Nanobody mutations against the Stage 0 sporulation protein A homolog, round by round

The target is the Stage 0 sporulation protein A homolog from Bacillota, possibly just one domain of it.

Target sequence: MSLVDEQQILQGKHVLLAEDNDLNAEIAIMILEAMGLIVERVEDGIQCVAKMEQMPAKSYDLILMDVQMPHMDGYKATKTIRELSDEGKAHIPIVALTANAFEEDRKMAISKGMNDHIAKPIDVKKVEEVIISVLK

Starting nanobody: DVQLVESGGGLVQPGGSLRLSCAASESISSDDVMAWYRQGPGEQRELVAVILGNGNTGYADSVKGRFTISRDNAKNMVYLLMSNLRPEDTAVYYCNRINRDPWGQGTQVTVSS

Structure prediction before any mutation:
């Protein structure tokens, strides 16, 4: 897939970003918007679940979910979303944001119902690859 | 190691414009995300603008519509065009590859009547 085709896959897609750290969120939003994505931020897993419950199915194309958040971590939020009765919401792609790029972190995310992971700090090329992969 | 030297700062009145330059000691990879940061008096350094290798850009909300980041890979340069400057834009401005150390000395921008 050419670079132009990859950018068209991303252009205008809606991302729900669950990230409690303001600086990490600011960096992620600026990079994601530069990639052509439309980003809405929530600050924890409770807010993320509330958005998925409140908004119509297909309001978001994917969730970027920080694993380590106060109040409700990303794994608990993912479990709650996967249990929603609306199948269009319950099967939304969810990509974990993790502290490290170890394969154990990816396997853990998948075992908890997520689709893939991206290590922090965000690497633009890796983010692009993972998001395109889960949106296919 | 790529050395990055910021320049073009100065004293400007509110509503004015400045163009900051960032000179790299060697080629900037087309895959590198280049960024401008700023640090105001007594504040933490904050991200202001990013430019991806494909030329796409992103901005902090506080500067959207007023600042423009650009890059010229042939000249190993990154620029920040700042317009409609406000006193709250007063800061030392730094250029770097995103999430990289070390930092240069920066260039001071002072917006004052």
């Amino acid at each position: 897939m050419s670079l132009v085709d990859e950018q068209q896959i991303l252009q205008g897609k809606h991302v729900l970003l669950a990230e409690d750290n303001d600086l990490n969120a600011e960096i992620a939003i600026m990079i994601l918007e530069a990639m052509g994505l439309i980003v809405e931020r929530v600050e924890d897993g409770i807010q993320c679940v509330a958005k998925m419950e409140q908004m119509p199915a297909k309001s978001y194309d994917l969730i970027l979910m920080d694993v380590q958040m106060p109040h409700m971590d990303g794994y608990k939020a993912t479990k709650t979303i996967r249990e929603l009765s609306d199948e269009g919401k319950a099967h939304i792609p969810i990509v974990a944001l993790t502290a490290n790029a170890f394969e154990e972190d990816r396997k853990m995310a998948i075992s908890k119902g997520m689709n893939d992971h991206i290590a922090k700090p965000i690497d633009v090329k890796k983010v692009e690859e993972v998001i395109i992969s889960v949106l296919k | 190691d790529v050395q990055l030297v910021e320049s073009g700062g100065g004293l400007v009145q509110p509503g004015g414009s400045l163009r900051l330059s960032c000179a790299a000691s060697e080629s900037i990879s087309s895959d590198d995300v280049m960024a401008w940061y700023r640090q105001g008096p007594g504040e933490q350094r904050e991200l202001v603008a990013v430019i991806l290798g494909n030329g796409n850009t992103g901005y902090a909300d506080s500067v959207k519509g007023r600042f423009t980041i650009s890059r010229d890979n042939a000249k190993n340069m990154v620029y920040l065009l700042m317009s409609n400057l406000r006193p709250e834009d007063t800061a030392v401005y730094y250029c770097n590859r995103i999430n990289r150390d070390p930092w240069g000395q920066g260039t001071q921008v002072t917006v004052s009547s």

All the structures here are computed models, and whether a mutation helps, hurts or does nothing for binding is also a computed judgment, not a measurement.

1. Round one is N56F, a single mutation in CDR2 of the starting design. When you put N56F into the binder, predicted affinity for the target falls. In the starting model, the N56 side chain hydrogen-bonds to the backbone of target A34 and also rests against that residue. The phenylalanine can't be placed reliably, so its new contacts are unknown. What is certain is that phenylalanine is much bulkier and can't make the side-chain hydrogen bond, and either could plausibly be the problem. N56 stays.

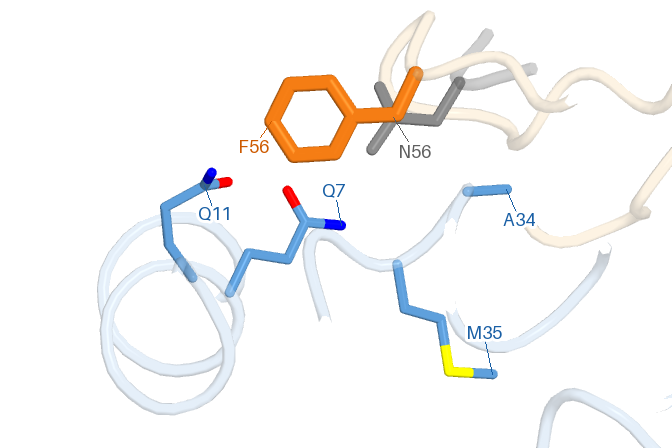
N56F in close-up, with the old side chain in gray, the new one in orange and target residues including A34 and M35 in blue. Throughout, dashed lines are the polar contacts of just the one model drawn; some don't hold up in repeat predictions, and the text doesn't count them.

2. Next comes N99G, in CDR3, on the unchanged starting design. With N99G, binding is predicted to weaken. N99 sits against target P121, a loop residue. Glycine has no side chain to offer there, and the model doesn't settle on a dependable position for it. The likely reason is simply that the contact with P121 goes missing. The starting design carries on.

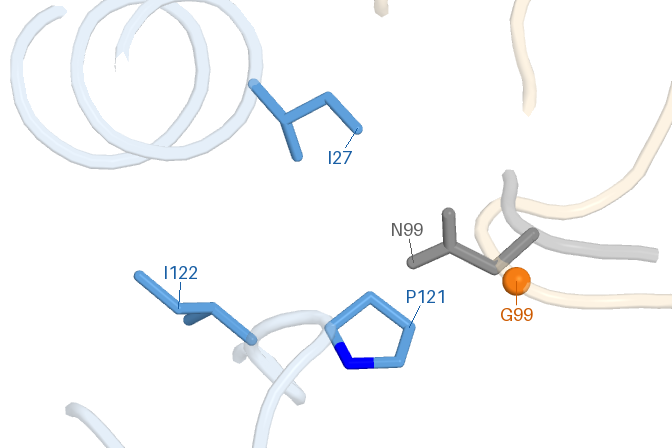
N99G in close-up, with target residues I27, P121 and I122.

3. This round pairs two CDR2 mutations, N54Y and Y59R. Predicted call: no difference. N54 makes only marginal contact with target Q7, while Y54 lies against both L3 and Q7. At position 59, the tyrosine grazes target M30, and the arginine does much the same. So the tyrosine at 54 gains some surface without a predicted payoff, perhaps because contacts at this edge of the site count for little. As the two mutations came together, a small gain from one could also be hiding a small loss from the other. Neither is carried forward.

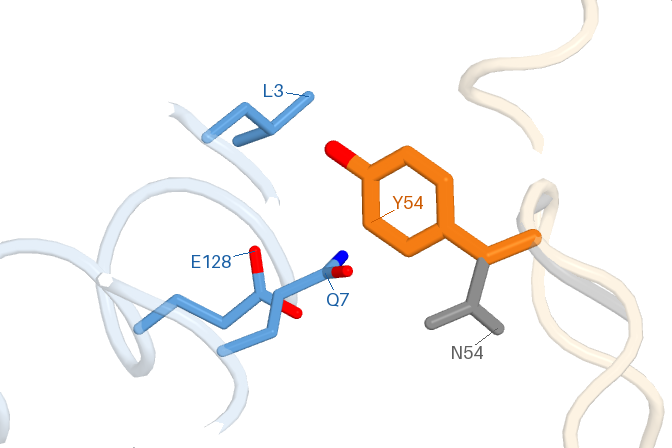
N54Y in close-up, with target residues L3, Q7 and E128.

4. Back to position 56, this time with N56L alone. N56L is likely, relative to the best design so far, neutral for binding the target, as far as the model can tell. The leucine gives up the asparagine's hydrogen bond to the A34 backbone but still rests against A34. Leucine is close to asparagine in size and more greasy, so better nonpolar contact may make up for the lost hydrogen bond. Set beside N56F, this suggests the spot tolerates a medium-sized side chain better than a large aromatic one. A tie doesn't displace the best design so far, so N56 remains.

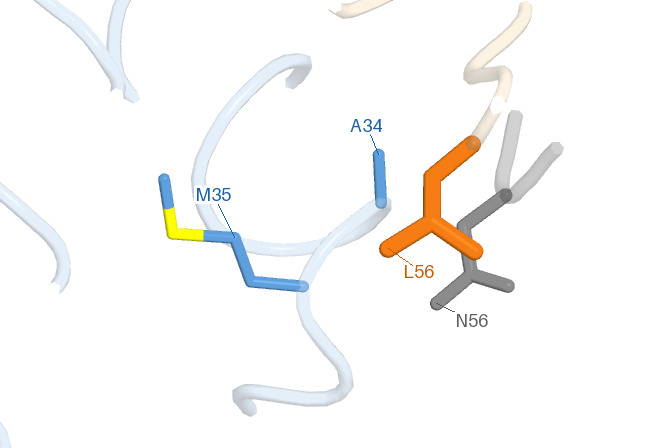
N56L in close-up, with target residues A34 and M35.

5. Three mutations go in together: V33T in CDR1, plus G58R and Y59F in CDR2. Introducing V33T, G58R and Y59F will, by prediction, lower binding to the target. Before the change, V33 lies against target V124, G58 skims M30 and A34, and Y59 skims M30. None of the three replacements has a trustworthy position in the model. Threonine is more polar than valine, which may suit V124 less well, and arginine is a very large step up from glycine, but nothing here separates the three effects. All three are dropped.

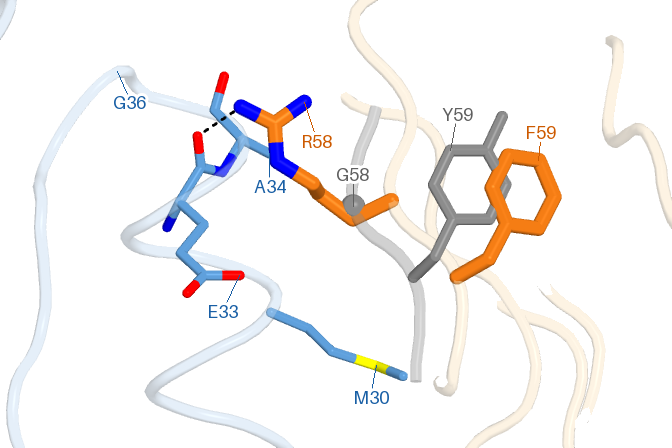
G58R and Y59F in close-up, with target residues M30, E33, A34 and G36.

6. Another triple: V33F in CDR1, Y59V in CDR2 and N99V in CDR3. When you put these three into the binder, affinity for the target is expected to fall. The set replaces V33, which touches V124, and N99, which touches P121, along with Y59 and its slight brush with M30. The new side chains aren't confidently placed, so the contacts don't say which one does the damage. One possibility is that phenylalanine is too large for the space valine fills beside V124. The starting design is still the one to beat.

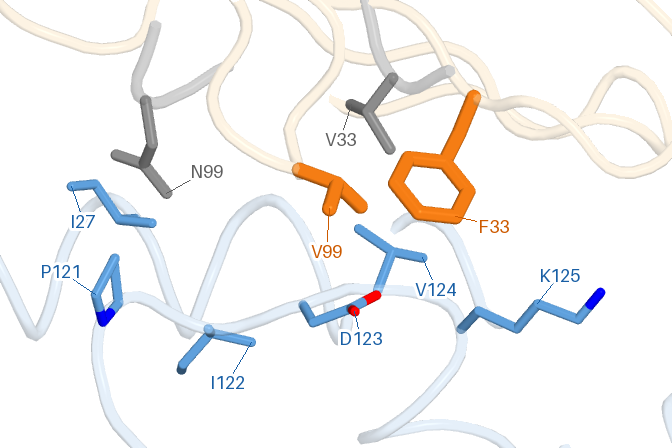
V33F and N99V in close-up, with target residues including I27, P121, V124 and K125.

7. Now L52Q and N56I in CDR2, together with N99Y in CDR3. With L52Q, N56I and N99Y, binding is predicted to weaken by a large margin. L52 starts out against A34, M35 and V124, a nonpolar patch on the target; N56 holds the A34 backbone, and N99 meets P121. The model gives no reliable arrangement for the replacements. A fair guess is that glutamine's polar end is a poor match for the patch L52 covers, though the other two mutations can't be cleared or blamed. Nothing is kept.

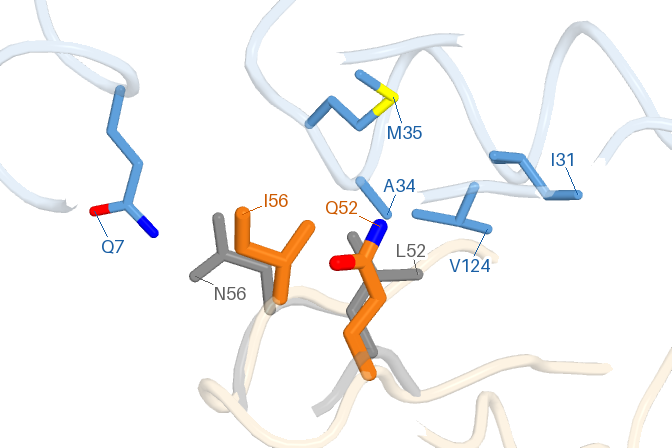
L52Q and N56I laid onto the earlier design's pose, with target residues including I31, A34, M35 and V124.

8. This round combines V33D in CDR1, Y59W in CDR2 and N99W in CDR3. Predicted call: worse. V33's contact with V124 and N99's contact with P121 are both at stake again, and again the mutant side chains have no dependable positions. The aspartate is the easiest to question, since it puts a charge where a nonpolar side chain had faced nonpolar V124. That remains an inference, because two large tryptophans arrive at the same time. The starting design carries on.

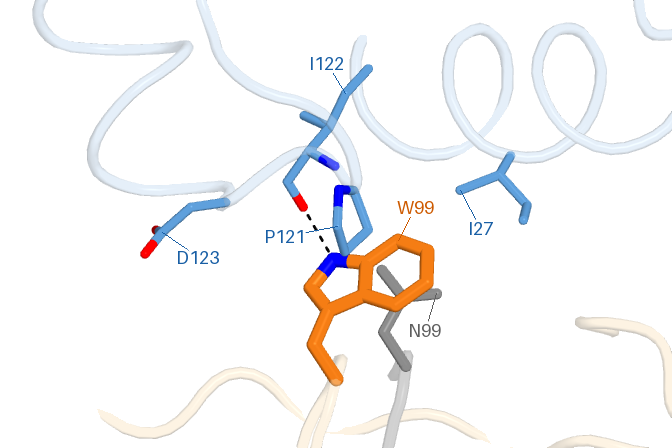
N99W in close-up, with target residues I27, P121, I122 and D123.

9. Two aromatic mutations this time, Y59F in CDR2 and N99Y in CDR3. Together, Y59F and N99Y are likely, relative to the best design so far, beneficial for binding the target, according to the prediction. F59 still only grazes M30, as Y59 did. Y99 changes more: where N99 met just P121, the tyrosine reaches I27, P121 and I122. Its broad aromatic ring probably covers this nonpolar patch better than asparagine could. L52 loses its contact with M35, evidently a tolerable cost. The pair was tested together, so Y99 is the likelier contributor, not a proven one. Both mutations are carried forward.

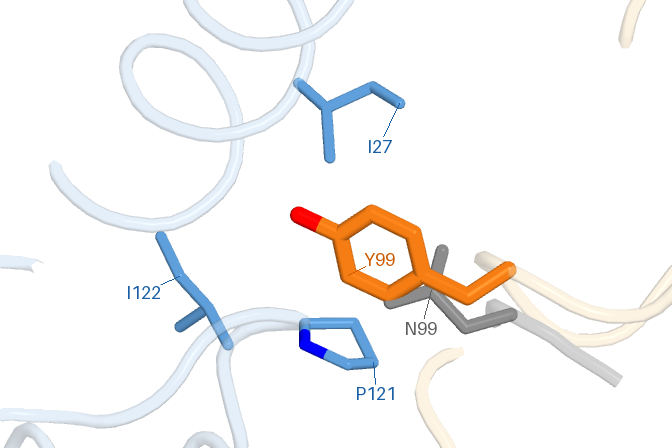
N99Y in close-up, with target residues I27, P121 and I122.

10. On that updated design comes a single CDR2 mutation, G58A. Introducing G58A will, the model predicts, raise binding to the target. Glycine at 58 had only slight contact with M30 and A34, while the alanine sits firmly against M30, E33 and A34. One methyl group is probably enough to fill a small space beside the helix. Since nothing else changed, the predicted gain belongs to this mutation, and A58 joins the best design so far.

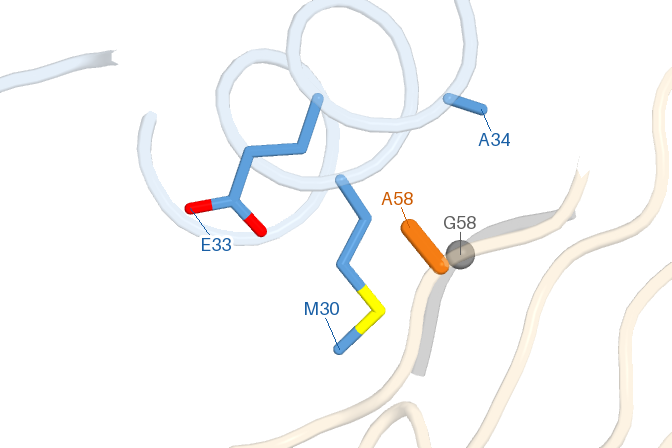
G58A in close-up, with target residues M30, E33 and A34.

11. The two newest contact positions change at once: A58Q in CDR2 and Y99L in CDR3. When you put A58Q and Y99L into the binder, predicted affinity for the target falls. Q58 keeps the contacts with M30, E33 and A34 and even adds a hydrogen bond to E33. L99, however, holds on to I27 alone, losing P121 and I122. Elsewhere, binder I98 picks up I31, but D31 loses K125 and the L47 backbone loses its hydrogen bond to E26. The smaller reach of leucine compared with tyrosine may explain part of the drop. A58 and Y99 stay.

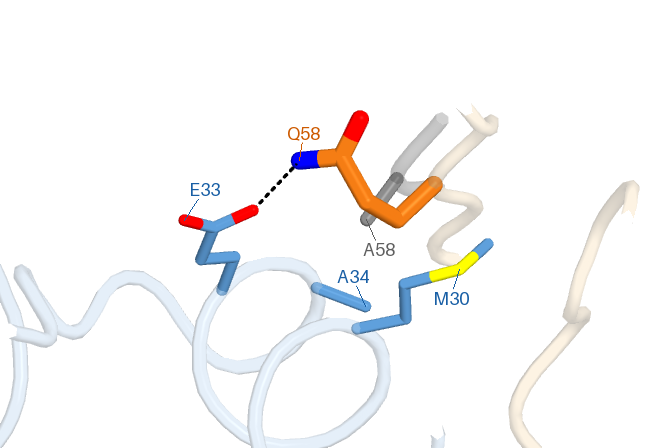
A58Q in close-up, with target residues M30, E33 and A34.

12. Two CDR2 mutations follow, L52M and N54Q. With L52M and N54Q, binding is predicted to weaken, and by a lot. L52 covers A34 and V124 in the current best design, whereas N54 only brushes Q7. Neither new side chain is placed with confidence. Methionine is also nonpolar, so polarity doesn't account for the result; its longer, more flexible shape may fit less well, but the contacts don't settle it. Both mutations are left behind.

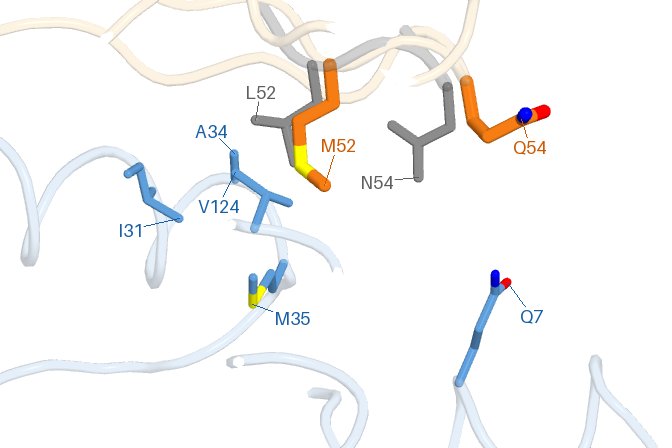
L52M and N54Q in close-up, with target residues including Q7, A34, M35 and V124.

13. Here V33L in CDR1 is paired with Y99W in CDR3. Predicted call: much worse. V33 touches V124, and Y99 spans I27, P121 and I122; the model can't say with confidence where their replacements go. Both newcomers are nonpolar and larger than what they replace, so crowding is a reasonable suspicion, with no way to divide it between them. V33 and Y99 remain.

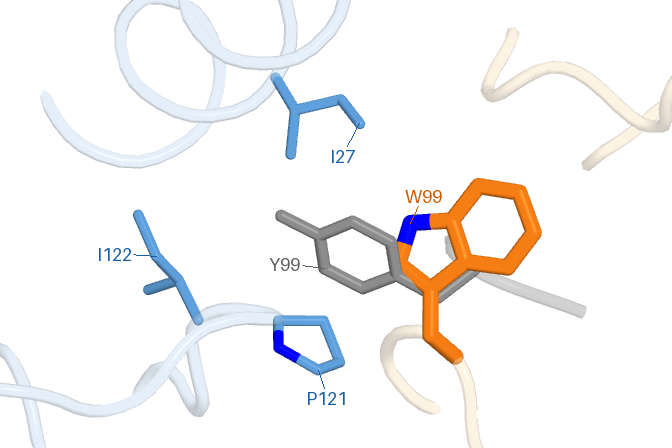
Y99W in close-up, with target residues I27, P121 and I122.

14. Three CDR2 mutations come next: V50I, T57M and A58V. As a set, they are likely, relative to the best design so far, strongly detrimental to binding the target, in the model's estimate. V50 rests on M30, T57 barely meets A34, and A58 fits against M30, E33 and A34. All three replacements are bulkier, and none has a reliable position. Too much added volume close to the helix is a plausible cause, but the contacts can't name a culprit. The best design is unchanged.

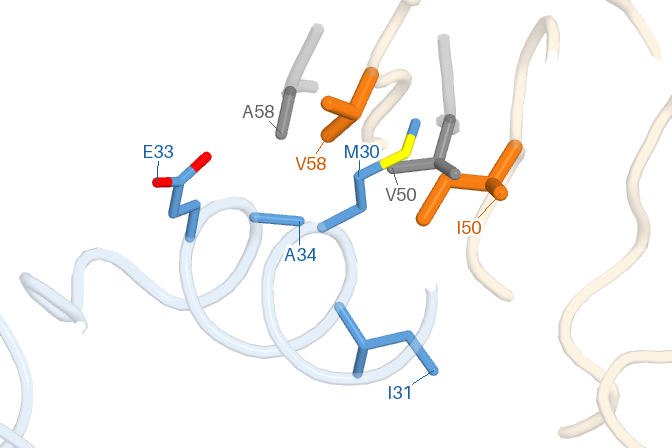
A58V and V50I in close-up, with target residues M30, I31, E33 and A34.

15. This round changes V50L and T57S in CDR2 and R100Y in CDR3. Introducing V50L, T57S and R100Y will, by prediction, raise binding to the target. V50 had rested on M30; L50 touches both M30 and I31, and leucine's extra length likely helps it cover more nonpolar surface. S57 still only skims A34, and position 100 has no steady target contact either before or after. The L47 backbone gives up its hydrogen bond to E26. L50 has the clearest contact gain, but the three mutations weren't tested apart. All three are carried forward.

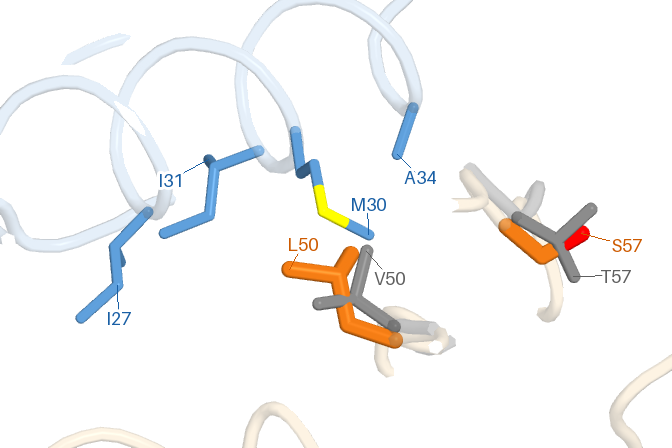
V50L and T57S in close-up, with target residues I27, M30, I31 and A34.

The overall best is the design from round 15, carrying V50L, T57S, G58A, Y59F, N99Y and R100Y. It is predicted to bind far better than the start, with moderate confidence in its modelled interface.

Final nanobody: DVQLVESGGGLVQPGGSLRLSCAASESISSDDVMAWYRQGPGEQRELVALILGNGNSAFADSVKGRFTISRDNAKNMVYLLMSNLRPEDTAVYYCNRIYYDPWGQGTQVTVSS

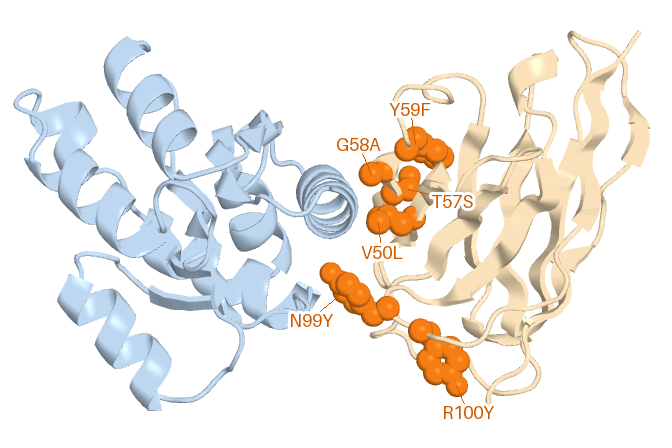
The whole final complex, with the target in pale blue, the binder in pale orange and the side chains that differ from the start as orange spheres.

What does this target want from a binder? The predictions favor a mostly nonpolar surface laid against its helix residues I27, M30, I31 and A34 and the nearby V124 and P121. In the final model, L47 and L50 cover the I27, M30 and I31 stretch, and L52 sits on A34 and V124. Keep 52 as leucine: glutamine and methionine both came with large predicted losses, though always alongside other mutations. Keep 33 as valine against V124, since threonine, phenylalanine, aspartate and leucine all appeared in sets that fared worse. At 50, leucine looks suitable and isoleucine doubtful, again from grouped mutations. Position 58 wants something small; alanine is the one clean gain, while arginine, glutamine and valine came in losing sets. At 56, asparagine or leucine seems acceptable, and phenylalanine is best avoided. At 99, tyrosine is favored in the current setting, glycine is a poor choice, and valine, leucine and tryptophan have only losing company to show. D31 is worth keeping too, as its negative charge pairs with K125 in the final model. Positions 54, 57, 59 and 100 make little or no steady contact in the final design, so they are less obvious places to look for gains.